Student: Which surface of the target does this antibody Fv cover?

Tutor: The target is a bacterial DUF5666 domain-containing protein. The Fv lies across several strands and a short loop, where lysine and arginine side chains sit near a small hydrophobic patch. All structures and outcomes here are computed rather than measured, so they may be mistaken.

Student: Here is the target sequence: MKRLQGVITFKDIGRGTWEFLSKDGQRYEIVGGDESLYQDGQQVTIRGNILKDAMSAGNIGPIFEVQSIED

And here is the starting design: VH: EVQLVESGGGLVQPGGSLRLSCAASGFTIDDWAVHWVRQAPGKGLEWVASILTEADSTYYADSVKGRFTISADTSKNTAYLQMNSLRAEDTAVYYCARIEMNGEGQPWFAYWGQGTLVTVSS VL: DIQMTQSPSSLSASVGDRVTITCRASQSISNNLAWYQQKPGKAPKLLIYSASSLQSGVPSRFSGSRSGTDFTLTISSLQPEDFATYYCQQFYTIPFTFGQGTKVEIK

Numbering runs sequentially along each chain, with no antibody scheme. What does the heavy-chain mutation L52R do?

Tutor: Heavy-chain Leu52, in CDR-H2, rests against the target's loop residues Lys23 and Asp24. With arginine, the candidate is far less likely to bind, by the model. No reliable bound arrangement emerges, but a long, positive side chain probably fits poorly beside target Lys23.

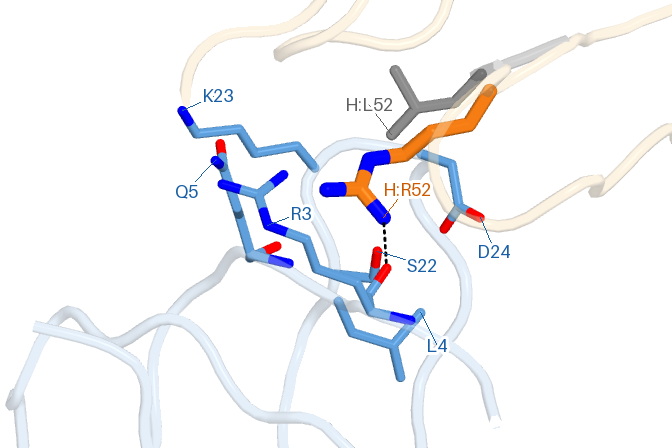
Heavy-chain L52R is shown with the old side chain in gray, the new one in orange, and target residues including Arg3, Lys23 and Asp24 in blue. These views use one predicted model apiece and draw its polar contacts as dashes; some don't hold up in repeat predictions, and the text doesn't count them.

Student: What about light-chain Y92V?

Tutor: This CDR-L3 tyrosine lies against target Arg27 and hydrogen bonds to it through its own backbone. Valine is predicted to diminish binding sharply. The Fv cannot be placed with confidence. Perhaps valine, which branches close to the backbone, disturbs the loop shape that presents the bond.

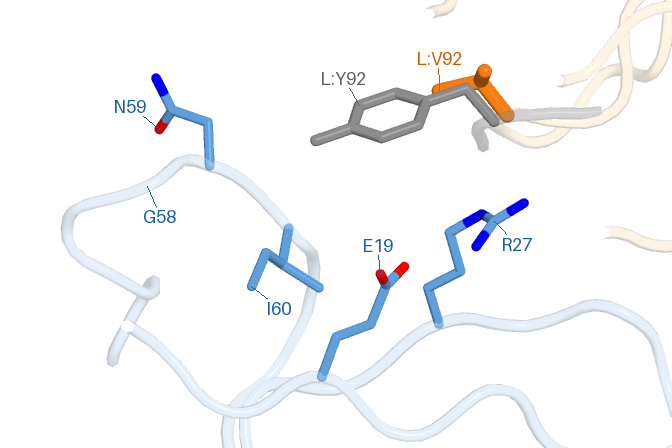
Light-chain Y92V is shown with target Glu19, Arg27 and Asn59.

Student: And heavy-chain D31E?

Tutor: Heavy-chain Asp31, in CDR-H1, only grazes target Gln5 and Lys23. Glutamate comes out ahead in the prediction, making this the best design so far. It forms a salt bridge with target Lys23, probably because one extra methylene brings the same charge within reach.

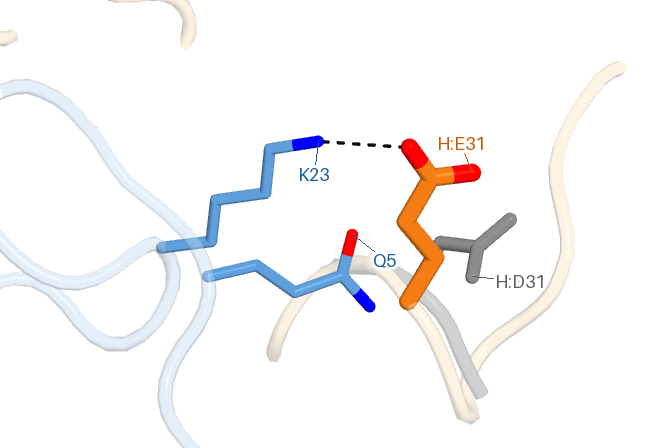
Heavy-chain D31E is shown with target Gln5 and Lys23.

Student: How do heavy-chain L52I and P107A fare together?

Tutor: The leucine contacts target Lys23 and Asp24, while the CDR-H3 proline sits on target Leu21. The pair falls far behind in the prediction and is dropped. Isoleucine keeps both loop contacts, but alanine only brushes target Leu21 and Arg27, and heavy-chain Ser57 loses its hydrogen bond to target Asp24. Thinner hydrophobic packing or a shifted CDR-H2 could be responsible, so neither mutation can be blamed alone.

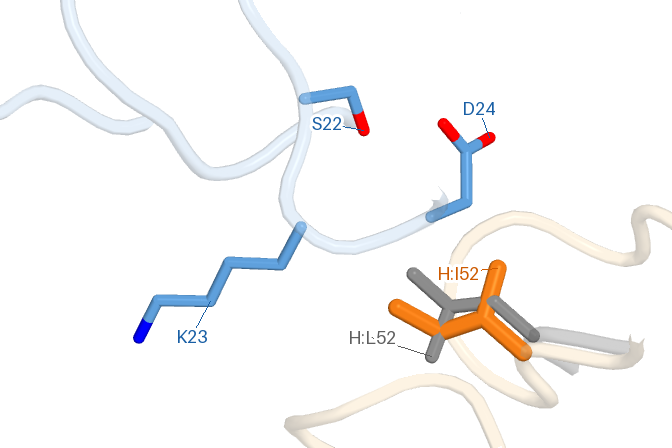
Heavy-chain L52I is shown with target Ser22, Lys23 and Asp24.

Student: What happens with heavy-chain G105S?

Tutor: The backbone of this CDR-H3 glycine hydrogen bonds to target Arg27. Serine is predicted to diminish binding, so glycine stays. Serine keeps that bond, adds others to target Thr9 and the backbone of target Val7, and nestles against the target's Thr9 and Leu21. Those gains don't explain the result. The loop may need a conformation that glycine adopts more easily.

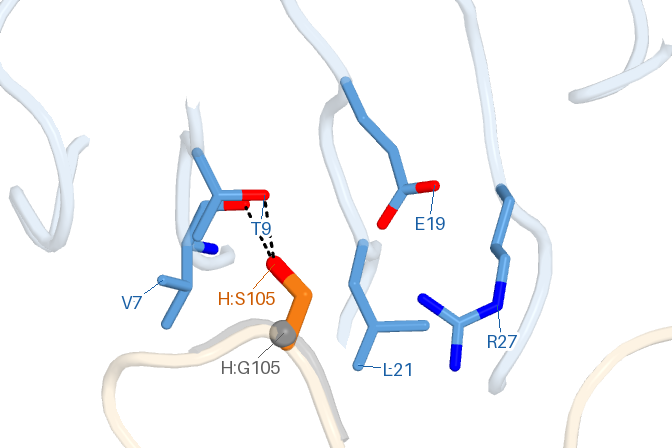
Heavy-chain G105S is shown with target Val7, Thr9, Leu21 and Arg27.

Student: What about heavy-chain T58I?

Tutor: This CDR-H2 threonine has no lasting contact with the target. The candidate is more likely to bind, by the model, and becomes the best design so far. Isoleucine makes no steady contact either, though heavy-chain Glu31 now packs against target Lys23. Any benefit seems indirect, and the contacts leave its cause unclear.

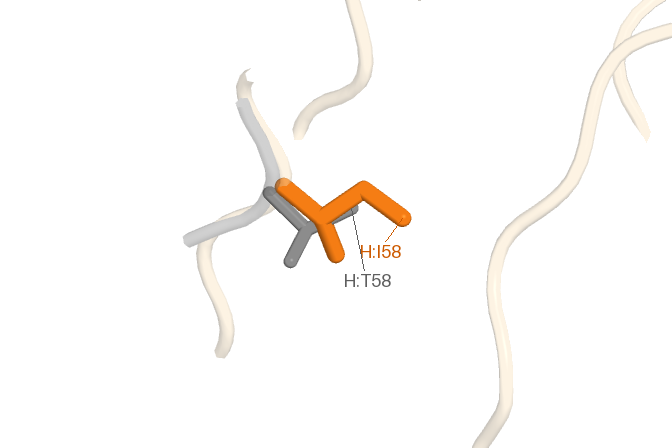
Heavy-chain T58I is shown with no target residue near enough to draw.

Student: And heavy-chain E54D with light-chain Y92E?

Tutor: Heavy-chain Glu54, in CDR-H2, forms a salt bridge with target Arg3. Light-chain Tyr92 has its contacts with target Arg27 and, in this design, a hydrogen bond to the backbone of target Asn59. Together the mutations are predicted to boost binding, and both are carried forward.

Aspartate preserves the salt bridge, while the new glutamate retains only the backbone bond to target Arg27. Elsewhere, heavy-chain His35 bonds to the backbone of target Asp24, heavy-chain Ile99 packs against that same residue, and heavy-chain Tyr59 bonds to target Gln26. Heavy-chain Glu104 loses a backbone bond to target Lys11. The target loop may sit more snugly, and added negative charge may suit this basic surface, but the two mutations' effects cannot be separated.

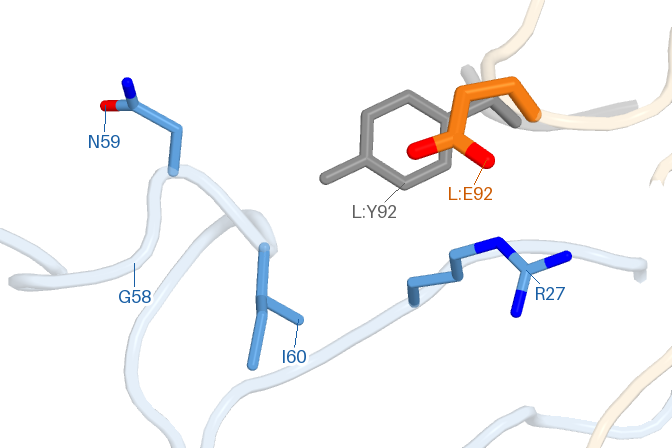
Light-chain Y92E is shown with target Arg27, Gly58, Asn59 and Ile60.

Student: What do heavy-chain I99E and light-chain F91D do?

Tutor: The CDR-H3 isoleucine presses against target Lys23 and Asp24, and the CDR-L3 phenylalanine bonds through its backbone to target Arg27. This candidate comes out far behind in the prediction and is set aside. It has no dependable docked structure. Either acid might be costly to bury where a hydrophobic side chain sits, particularly beside the target's negative Asp24.

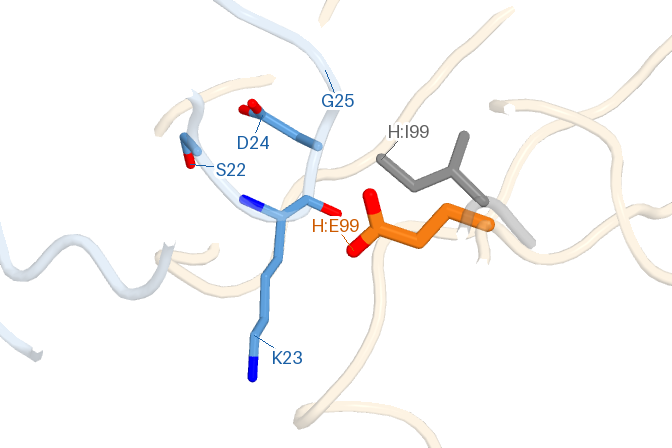
Heavy-chain I99E is overlaid on the earlier design's pose, with target Lys23, Asp24 and Gly25.

Student: How about heavy-chain Q106H?

Tutor: This CDR-H3 glutamine only skims target Leu21. The candidate comes out about level in the prediction, and glutamine stays. Histidine makes equally little contact, which probably explains the tie, although heavy-chain Asp56 loses its backbone bond to target Lys2.

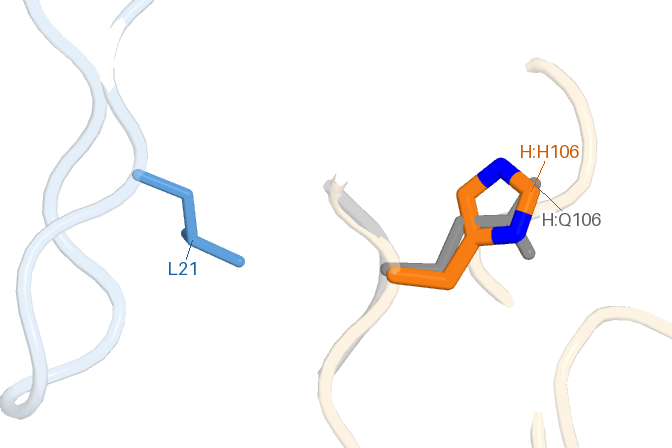
Heavy-chain Q106H is shown with target Leu21.

Student: And heavy-chain D54R?

Tutor: Heavy-chain Asp54 pairs with the charge of target Arg3. Arginine is predicted to diminish binding greatly and is not kept. There is no trustworthy pose to inspect, but reversing the charge presumably turns attraction into repulsion.

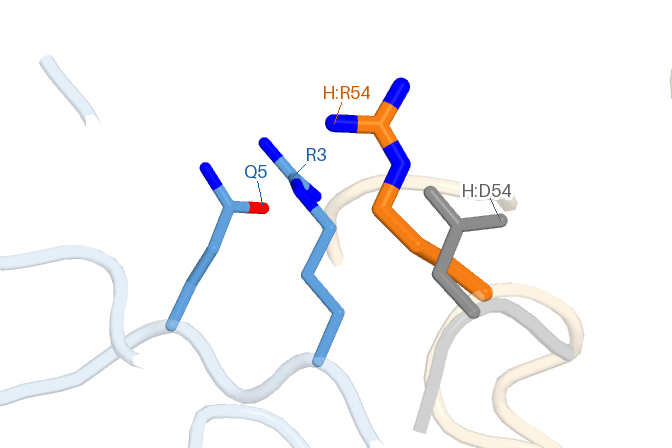
Heavy-chain D54R is shown with target Arg3 and Gln5.

Student: What does heavy-chain L52F do?

Tutor: The leucine still lies against target Lys23 and Asp24. Phenylalanine makes the candidate much less likely to bind, by the model, so leucine remains. The complex is too uncertain to read contacts from. A rigid ring may be unable to follow the target loop as leucine does.

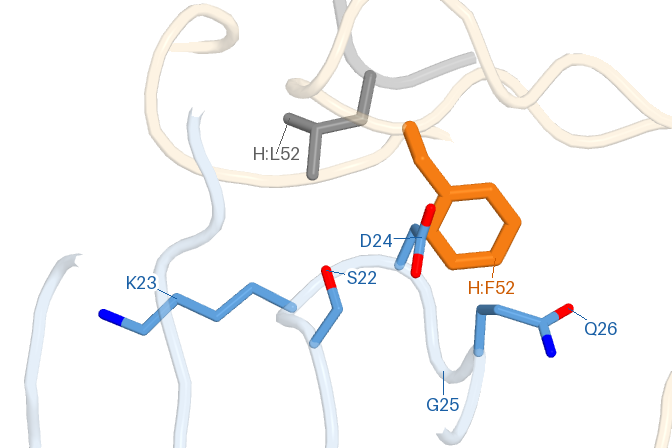
Heavy-chain L52F is overlaid on the earlier design's pose, with target Lys23, Asp24 and Gln26.

Student: What about heavy-chain E31L?

Tutor: Heavy-chain Glu31 lies along target Lys23 and forms a salt bridge with it. Leucine lands far behind the best design so far in the prediction. It scarcely reaches target Gln5 and Lys23, and heavy-chain Ala33 and His35 lose their hydrogen bonds to the target loop's backbone. The charge pair may therefore help hold neighboring contacts in place.

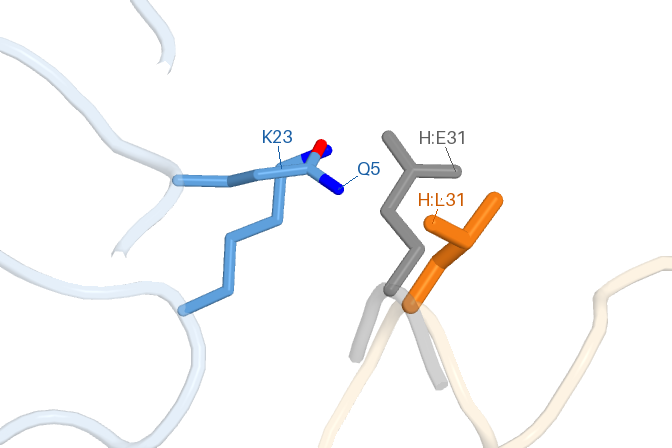
Heavy-chain E31L is shown with target Gln5 and Lys23.

Student: And heavy-chain E31W with light-chain N32D?

Tutor: The glutamate has that salt bridge to target Lys23, while light-chain Asn32, in CDR-L1, hydrogen bonds to target Arg27. The pair is predicted to diminish binding steeply, and neither is kept. Aspartate gains a salt bridge with target Arg27, but tryptophan makes only glancing contact with target Arg3, Gln5 and Lys23, and heavy-chain Ala33 loses its backbone bond. Losing the glutamate plausibly matters, as with heavy-chain E31L, while the aspartate's own effect is unknown.

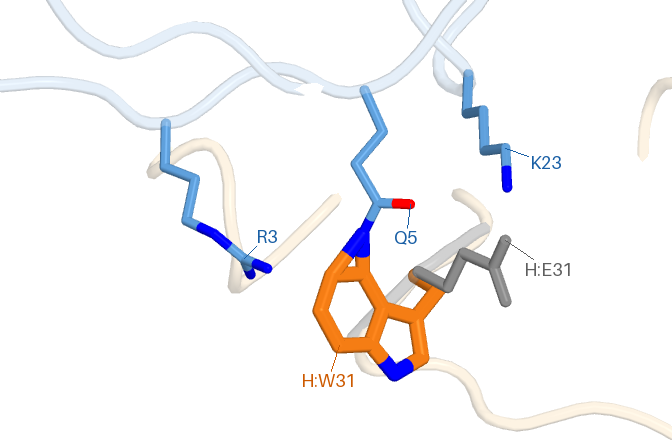
Heavy-chain E31W is shown with target Arg3, Gln5 and Lys23.

Student: How does heavy-chain L52W fare?

Tutor: It replaces the leucine touching target Lys23 and Asp24. The candidate comes out behind in the prediction and is dropped. Tryptophan covers both residues and reaches target Gln5, and new hydrogen bonds appear nearby. However, heavy-chain Ala33, His35 and Asp56 lose theirs, which suggests that the ring fits only by rearranging the interface.

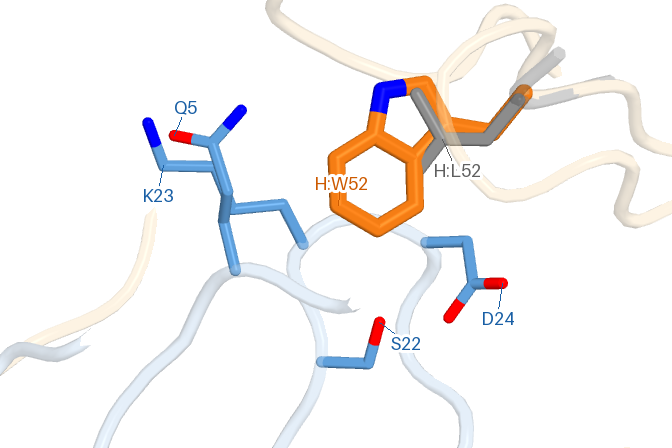
Heavy-chain L52W is shown with target Gln5, Lys23 and Asp24.

Student: And heavy-chain L52V?

Tutor: Again the leucine spans target Lys23 and Asp24. With valine, the Fv is far less likely to bind, by the model, so leucine stays. Valine packs only against target Asp24, heavy-chain His35 loses its bond to that residue, and heavy-chain Asp54 loses its salt bridge to target Arg3. Valine is probably too short to fill the space.

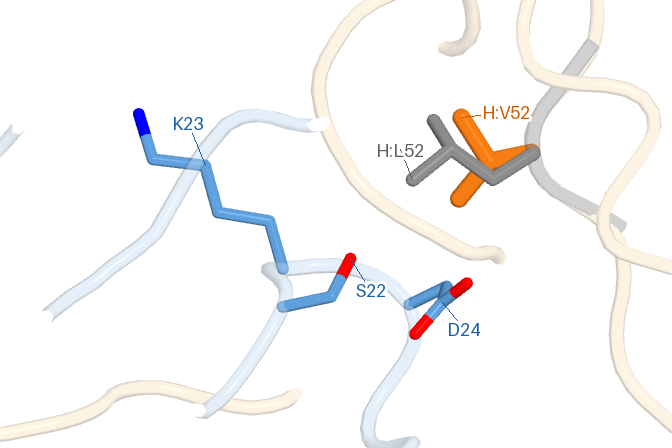
Heavy-chain L52V is shown with target Ser22, Lys23 and Asp24.

Student: Which design is best overall?

Tutor: The one carrying heavy-chain D31E, E54D and T58I with light-chain Y92E. It comes out far ahead of the start in the prediction, with a confidently modelled interface. Its sequence is: VH: EVQLVESGGGLVQPGGSLRLSCAASGFTIDEWAVHWVRQAPGKGLEWVASILTDADSIYYADSVKGRFTISADTSKNTAYLQMNSLRAEDTAVYYCARIEMNGEGQPWFAYWGQGTLVTVSS VL: DIQMTQSPSSLSASVGDRVTITCRASQSISNNLAWYQQKPGKAPKLLIYSASSLQSGVPSRFSGSRSGTDFTLTISSLQPEDFATYYCQQFETIPFTFGQGTKVEIK

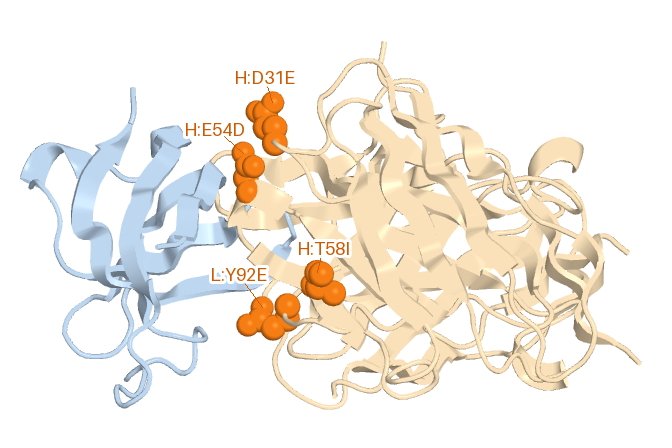
The whole final complex is shown with the target in pale blue, the binder in pale orange, and side chains that differ from the start as orange spheres.

Student: So what does this target want from a binder?

Tutor: The predictions favor a close fit around the target's Lys23 and Asp24, with acids placed to meet its basic residues. On the heavy chain, that means glutamate at 31 for target Lys23, an acid at 54 for target Arg3, and leucine at 52, with Ile99 packing against the same loop. Isoleucine is favored at heavy-chain 58, apparently indirectly.

Heavy-chain Met101 and Pro107 cover the hydrophobic patch at target Leu21. Target Arg27 is held by light-chain Asn32 and by the backbones of heavy-chain Gly105 and light-chain Phe91 and Glu92, so loop shape probably matters there.

The predictions disfavor hydrophobic replacements at heavy-chain 31, a positive charge at heavy-chain 54, and smaller, aromatic or basic residues at heavy-chain 52. They also argue against serine at heavy-chain 105, valine at light-chain 92, and acids together at heavy-chain 99 and light-chain 91. Extra contacts alone do not ensure better predicted binding.